Biochemist: The target is beta-lactamase, with this sequence: MLQGCHRLADFLEAVKKEFEMAATIFKTNCDNNKYGHSCFKYGNYKMVGRGGGKDIYQGLDYYLKGCEQEYIPACYNAGRLLQSEQLGSFHNPAKALHLLQHACDQKHAASCYQISGWFIKGVTGIPKDMTKAFEYSKKACDLGDCYSCSNLSQMYKKGEGVEKDAKLAEQYRRRAKELYEEMVEVRRNLELNQ

The starting nanobody is: QVQLVESGGGSVQPGESLRLSCQASGRISDNFIMAWYRQAPGKQRELVARILYAGLAGYGDSAWGRFTISRDNTRNTVYLQMTSLNVEDTAVYYCNGAPYKSSSLSSRNQYWGRGTQVTVSS

Predicted structure:
């Protein structure tokens, strides 16, 4: 039933382009059946105003509901939003980091990469920390994120967050290239299957 | 039609705690952000705390670290737990419900309670 309602909304969206009806089903399935993937989809609709009005706070609400049901992409989206100063009083770097750490621990590579980026750059409420940047870049690279492998290569090359090591810098540069080429190949194959 | 009724105000000494409640007489829909504001004599109304339907809380500068907002959506109730109160916290505290922007009606009304007095004095 929960998965069936979600699949109906996916069909209405993808095949019939009936976005208002799809949005209603995603919302109802999230609210009544606690189906995390439906929560995530409705959150996406509110972020861009699909099938209804745009509202980033309501989008955030539904990402948080999806995250509570362990739909990890919703945790990722909620965490990214919570780091935005545009949220005013809802801006919450500590919660942003916590949600992405949870997603990273659940092997969501993009979450690990995002955390490493915050520690590399230093953002409001999350000071620069190259030791933690290295740790999260390593996790993301091990999960197959090519951009994190490239960051590791640079960290080893410059000795940032880790002891300088030109051999490891080259190994991670090659690993990043391999992963990037795989990503491009996968994307090209998806486009051909359209 | 939503009516908001605050309770739990009163007089306390500095350092003490109070818990404010806001009961909605109509259904608070998942389209409302709930909040507490306060207004001290001679001052402008200021945000104390806001809370999203999913429970994410945000705080004004004066409340940070000392106050906690929560909501019970099944009981249509919003709470403000206030700790370490001081004289500057003396004010009328107002419950507020504001619709999310995704509600497209042109006259988007906020709902306000009558307020509850909190007085902190030695």
């Amino acid at each position: 039933m929960l998965q069936g309602c979600h699949r109906l909304a996916d069909f209405l969206e993808a095949v019939k382009k009936e976005f208002e009806m799809a949005a209603t089903i995603f919302k109802t399935n999230c609210d009544n059946n606690k189906y995390g993937h439906s929560c995530f989809k409705y959150g996406n609709y509110k972020m861009v105003g699909r099938g209804g009005g745009k509202d980033i706070y309501q989008g955030l609400d539904y990402y948080l509901k999806g995250c509570e049901q362990e739909y990890i992409p919703a945790c990722y989206n909620a965490g990214r939003l919570l780091q935005s100063e545009q949220l005013g009083s809802f801006h919450n770097p500590a919660k942003a980091l916590h949600l992405l750490q949870h997603a990273c621990d659940q092997k969501h590579a993009a979450s690990c990469y995002q955390i490493s980026g915050w520690f590399i750059k230093g953002v409001t409420g999350i000071p620069k920390d190259m030791t933690k940047a290295f740790e999260y870049s390593k996790k993301a690279c091990d999960l197959g994120d090519c951009y994190s492998c490239s960051n590791l290569s640079q960290m080893y090359k410059k000795g940032e967050g880790v002891e300088k090591d030109a051999k490891l810098a080259e190994q991670y540069r090659r690993r990043a290239k391999e992963l990037y080429e795989e990503m491009v190949e996968v994307r090209r194959n998806l486009e051909l299957n359209q | 039609q939503v009516q908001l009724v605050e309770s739990g105000g009163g007089s306390v000494q500095p350092g003490e705690s109070l818990r404010l409640s806001c009961q909605a007489s109509g259904r608070i829909s998942d389209n409302f952000i709930m909040a507490w504001y306060r207004q001290a004599p001679g001052k402008q109304r200021e945000l104390v705390a806001r809370i999203l339907y999913a429970g994410l809380a945000g705080y004004g500068d004066s409340a940070w670290g000392r106050f906690t907002i929560s909501r019970d959506n099944t009981r249509n109730t919003v709470y403000l737990q206030m700790t370490s109160l001081n004289v500057e916290d003396t004010a009328v505290y107002y419950c507020n419900g504001a619709p999310y922007k995704s509600s497209s009606l042109s006259s988007r009304n906020q709902y306000w309670g009558r307020g509850t007095q909190v007085t902190v004095s030695s």

Every structure and outcome here comes from computer prediction, with nothing measured in a lab.

Is A54S, numbering sequentially along each chain, bad news for binding?

Structural biologist: Yes, predicted binding suffers. In CDR2, A54 rests against target D61 and hydrogen-bonds to it through the backbone. Serine trades the packing for another hydrogen bond, but binder S102 loses contacts with target G53, D55 and Q58, which may outweigh that gain. The starting sequence remains the working design.

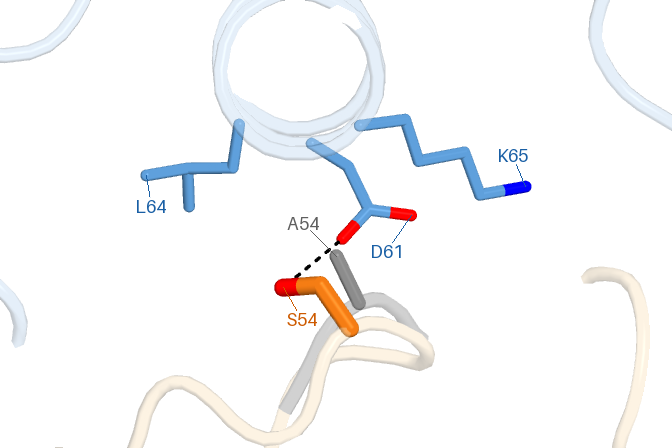
A54S beside target D61, L64 and K65, with the old side chain gray, the new one orange and target residues blue. Each close-up shows one of several predicted models, with close polar atoms joined by dashes; the text goes by what most predictions agree on, which may be fewer bonds.

Biochemist: Would you expect L56T to help this binder engage the target?

Structural biologist: No, it should hinder engagement. Binder L56 lies against a largely hydrophobic patch formed by target L60, L64, L82, F90 and K95. The mutant cannot be placed reliably, perhaps because threonine is too short to cover that patch.

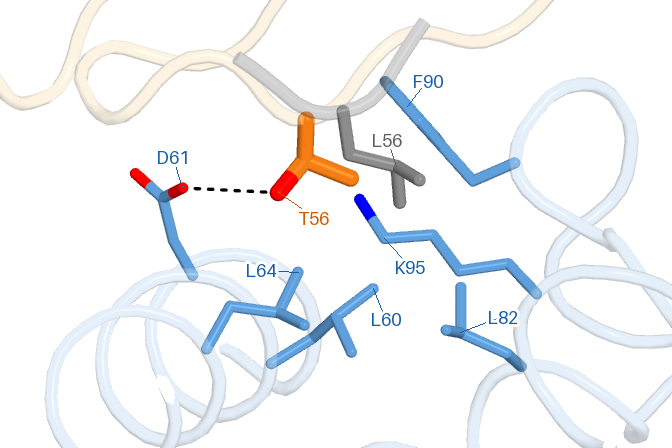
L56T with target L60, L64, L82, F90 and K95.

Biochemist: Is D30N expected to enhance or reduce affinity?

Structural biologist: Neither, according to the prediction, so it isn't kept. In CDR1, D30 forms a salt bridge with target K27 but sits near the like-charged target D31. Asparagine instead hydrogen-bonds to target D31 and Y62. Lost attraction and relieved repulsion may roughly cancel.

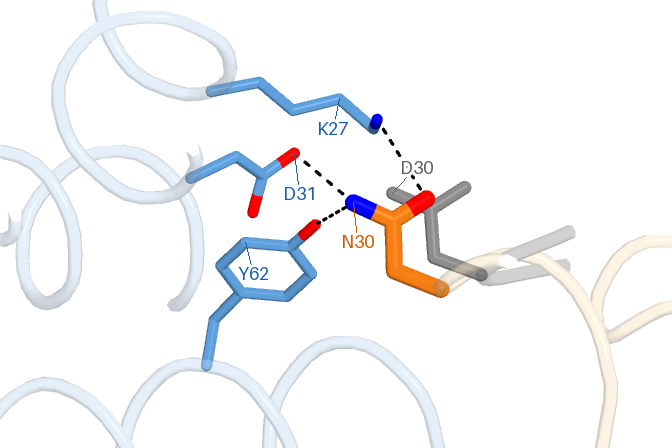
D30N near target K27, D31 and Y62.

Biochemist: How does I33Y+L52I affect the thermodynamic favourability of binding?

Structural biologist: It is predicted to fall sharply. Binder I33 and L52 both touch target Y57, and L52 also meets target D61 and F90. No dependable binding arrangement emerges for the mutant. Added bulk or altered branching could spoil the fit, but neither replacement can be singled out.

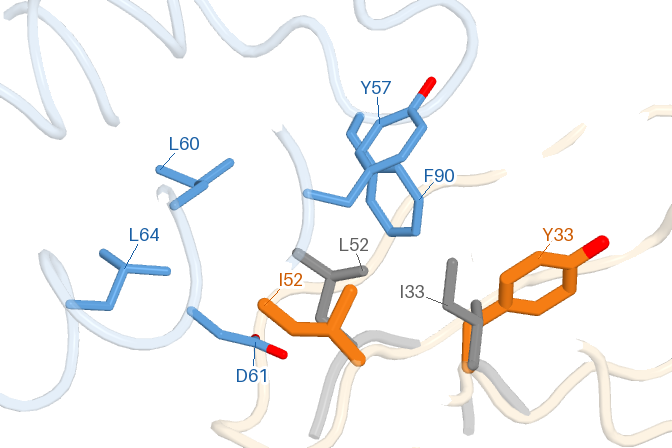
I33Y+L52I overlaid on the earlier pose, with target Y57, D61 and F90.

Biochemist: Does L56H compromise recognition of the target?

Structural biologist: No, predicted recognition improves, and this becomes the working design. Histidine loses target L60 but keeps L64, L82, F90 and K95, and reaches N92. It also hydrogen-bonds to the target's F90 backbone and K95, while binder I33 gains contact with F90. The ring seems to suit a hydrophobic patch with polar edges.

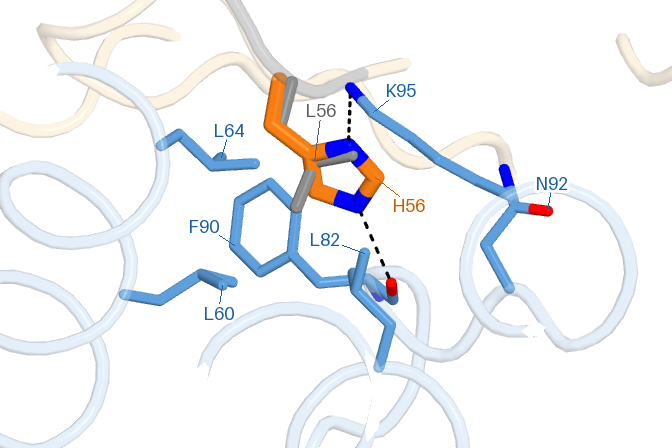
L56H among target L64, L82, F90, N92 and K95.

Biochemist: Frankly, is Y100Q bad news for binding?

Structural biologist: Yes, modelled binding suffers badly. In CDR3, Y100 lies against target D55, Y57 and Q58 and hydrogen-bonds to D61. Glutamine only grazes target K54, and binder K101 loses its backbone bond to D55. Tyrosine probably matters for combining a broad ring with a hydroxyl at its tip.

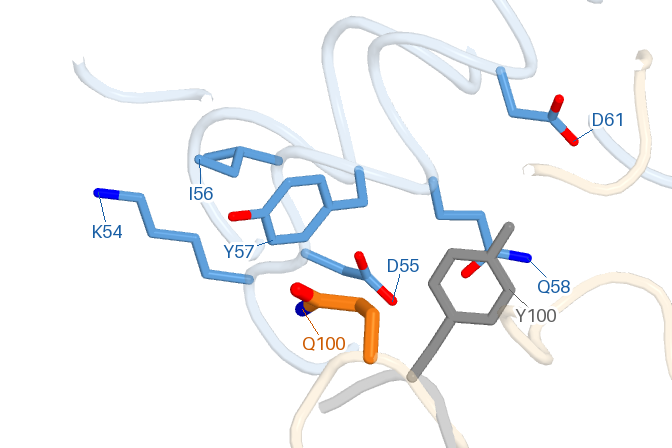
Y100Q with target K54, D55, Y57, Q58 and D61.

Biochemist: Would you expect Y53F to help engagement?

Structural biologist: No, it should hinder it greatly. Binder Y53 leans on target D61 and bonds to it through the backbone, whereas phenylalanine hardly reaches target D61 or K65. Binder Y100 also loses its bond to D61. Only a hydroxyl is removed, and the original contacts don't explain why that costs so much.

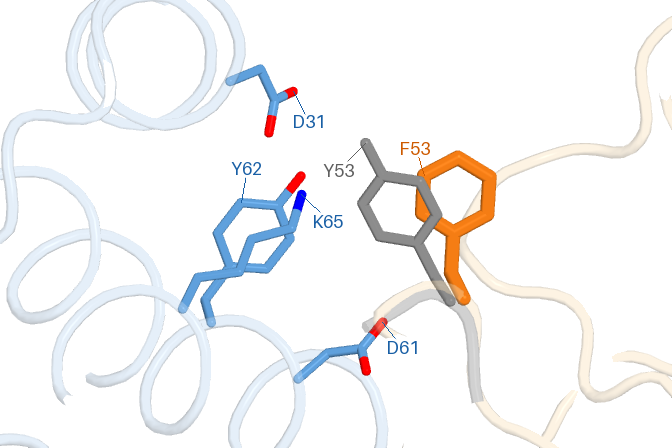
Y53F near target D31, D61, Y62 and K65.

Biochemist: Is R50I+Y53R+H56W expected to be affinity-enhancing or affinity-reducing?

Structural biologist: It is expected to be strongly reducing, with no trustworthy placement on the target. Binder R50 normally hydrogen-bonds to target S89 and rests on F90, binder Y53 holds target D61, and H56 covers the hydrophobic patch. Disturbing any of these could be responsible.

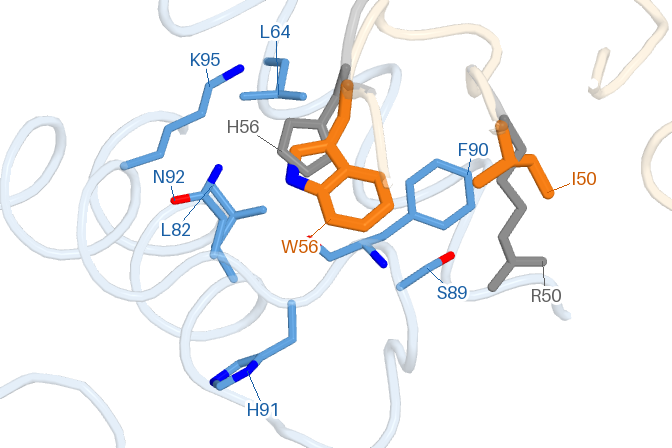
R50I and H56W overlaid on the earlier pose, with target L64, S89, F90 and K95.

Biochemist: What does R50K+L52A+Y53W do to the favourability of binding?

Structural biologist: Computed favourability drops steeply, and the complex becomes uncertain. The original residues grip target Y57, L60, D61, S89 and F90. Lysine keeps the charge but lacks arginine's flat end, alanine offers little packing, and tryptophan adds bulk. Their effects can't be separated here.

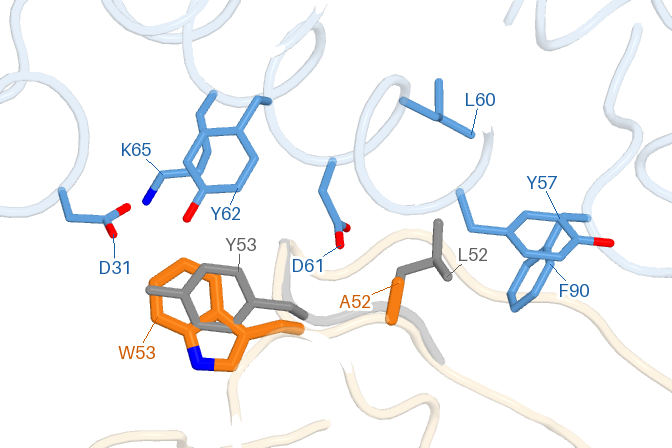
L52A and Y53W overlaid on the earlier pose, with target Y57, L60, D61 and F90.

Biochemist: Does A57Y+G58Y+Y100Q compromise recognition?

Structural biologist: Yes, severely, in the prediction. Binder A57 and G58 only skim target S89 and F90. The mutant docks differently, with its new Y57 against target N151 and Q154, and its Y58 against a patch including target Y147 and Y180. Binder position 100 loses its hold around target D61. Since Y100Q is damaging alone, the new tyrosines aren't necessarily to blame.

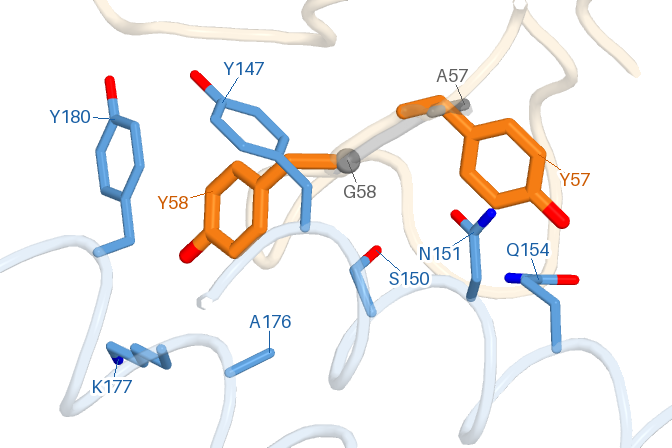
A57Y and G58Y with target Y147, N151, Q154 and Y180, the old binder overlaid on the new pose.

Biochemist: Is D30N+Y53S+A54S bad news for binding?

Structural biologist: No, good news: predicted binding rises, and all three join H56 in the working design. Binder N30 gives up the salt bridge to target K27 and bonds to target D31 and K65, while binder N31 picks up K27. Both serines keep their backbone bonds to target D61 and add side-chain bonds to it, and S53 also bonds to K65. In the starting design, D30N alone is neutral and A54S harmful, so the gain may come from Y53S or from the combination.

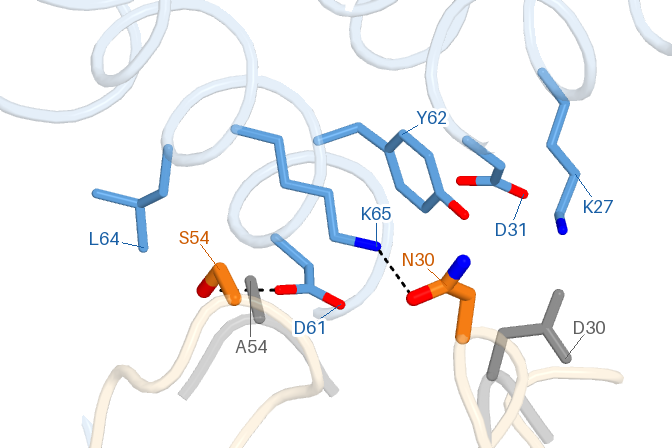
D30N and A54S with target K27, D31, D61 and K65.

Biochemist: Would you expect S102K to help the binder engage?

Structural biologist: No, modelled engagement seems unaffected, so serine stays. Binder S102 now only brushes target D55. Lysine makes a backbone-to-backbone bond with target G53, and new contacts elsewhere include a salt bridge from binder R108 to D55. The contacts don't explain why nothing is gained overall.

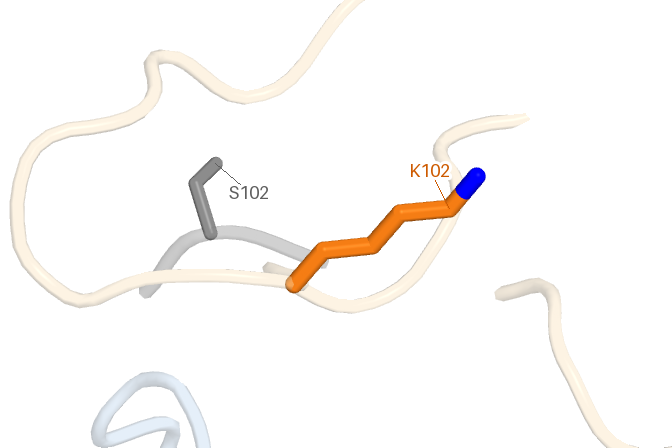
S102K with the old binder overlaid on the new pose and no target residue close enough to draw.

Biochemist: Should L52Q+S53M+Y100D enhance affinity or reduce it?

Structural biologist: A large reduction is expected, and no convincing complex forms. In the working design, all three positions contact target D61, and binder L52 also meets target L60 and F90. Plausibly, glutamine is too polar there, methionine can't replace serine's hydrogen bonds, and aspartate is repelled by target D55 and D61, though no single cause is isolated.

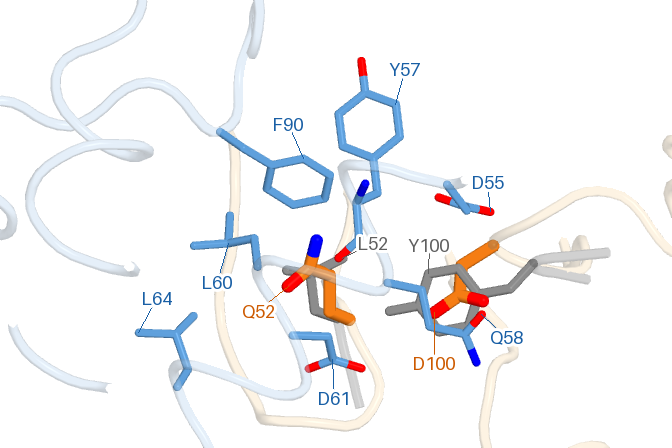
L52Q and Y100D overlaid on the earlier pose, with target D55, Y57, D61 and F90.

Biochemist: How is the favourability of binding affected by P99L+S106E?

Structural biologist: It is predicted to go up, and both replacements enter the working design. Neither CDR3 position has a lasting target contact before or after. Binder K101 gains a backbone bond to target K46, and binder R108 a salt bridge to target D55, suggesting an indirect effect through loop shape. But both contacts also appear with the neutral S102K, so they aren't a full explanation.

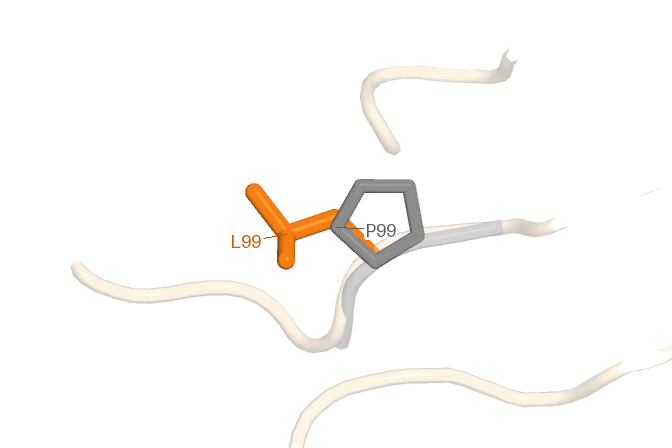
P99L, with no target residue close enough to draw.

Biochemist: Does N30R+Y59L+Y100D compromise recognition of the target?

Structural biologist: Yes, predicted recognition is heavily compromised. Binder position 30 exchanges its contacts with target D31 and K65 for a positive charge near target K34. Binder position 59 scarcely meets target S89 either way. Binder D100 merely grazes target D55 and Q58, losing tyrosine's packing and bond to D61. That fits the other losses at position 100, though repulsion at R30 may contribute.

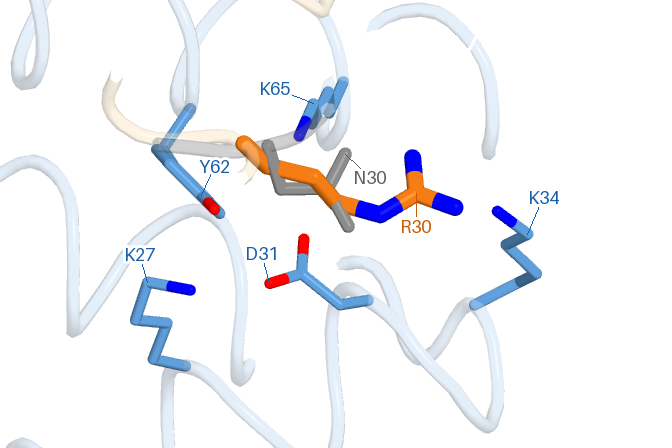
N30R near target K27, D31, K34 and K65.

Biochemist: Which design comes out best overall?

Structural biologist: The one carrying D30N+Y53S+A54S+L56H+P99L+S106E, with a confidently modelled interface and far better predicted binding than the start: QVQLVESGGGSVQPGESLRLSCQASGRISNNFIMAWYRQAPGKQRELVARILSSGHAGYGDSAWGRFTISRDNTRNTVYLQMTSLNVEDTAVYYCNGALYKSSSLESRNQYWGRGTQVTVSS

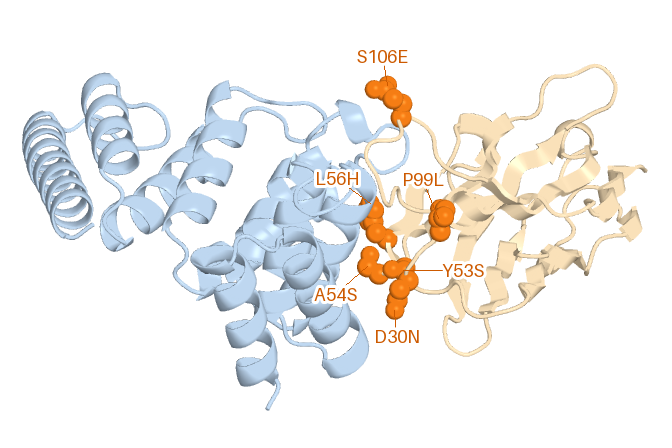
The whole final complex, with the target pale blue, the binder pale orange and side chains that differ from the start as orange spheres.

Biochemist: What does this target want from a binder?

Structural biologist: The predictions favour hydrogen-bond donors around target D61, supplied by the binder's Y100 and small hydroxyl side chains at 53 and 54, with the serines supported only as a set with N30. Around target F90, they favour aliphatic binder residues at 33 and 52, arginine at 50, and histidine at 56, which both packs and hydrogen-bonds. Binder N30 and N31 offer neutral polar partners to target K65 and K27, while binder K101 and R108 hold target D55, perhaps helped indirectly by the L99 and E106 pair.

They argue against replacing the binder's Y100, putting threonine at 56 or phenylalanine at 53, and making combined replacements that disturb R50 or L52.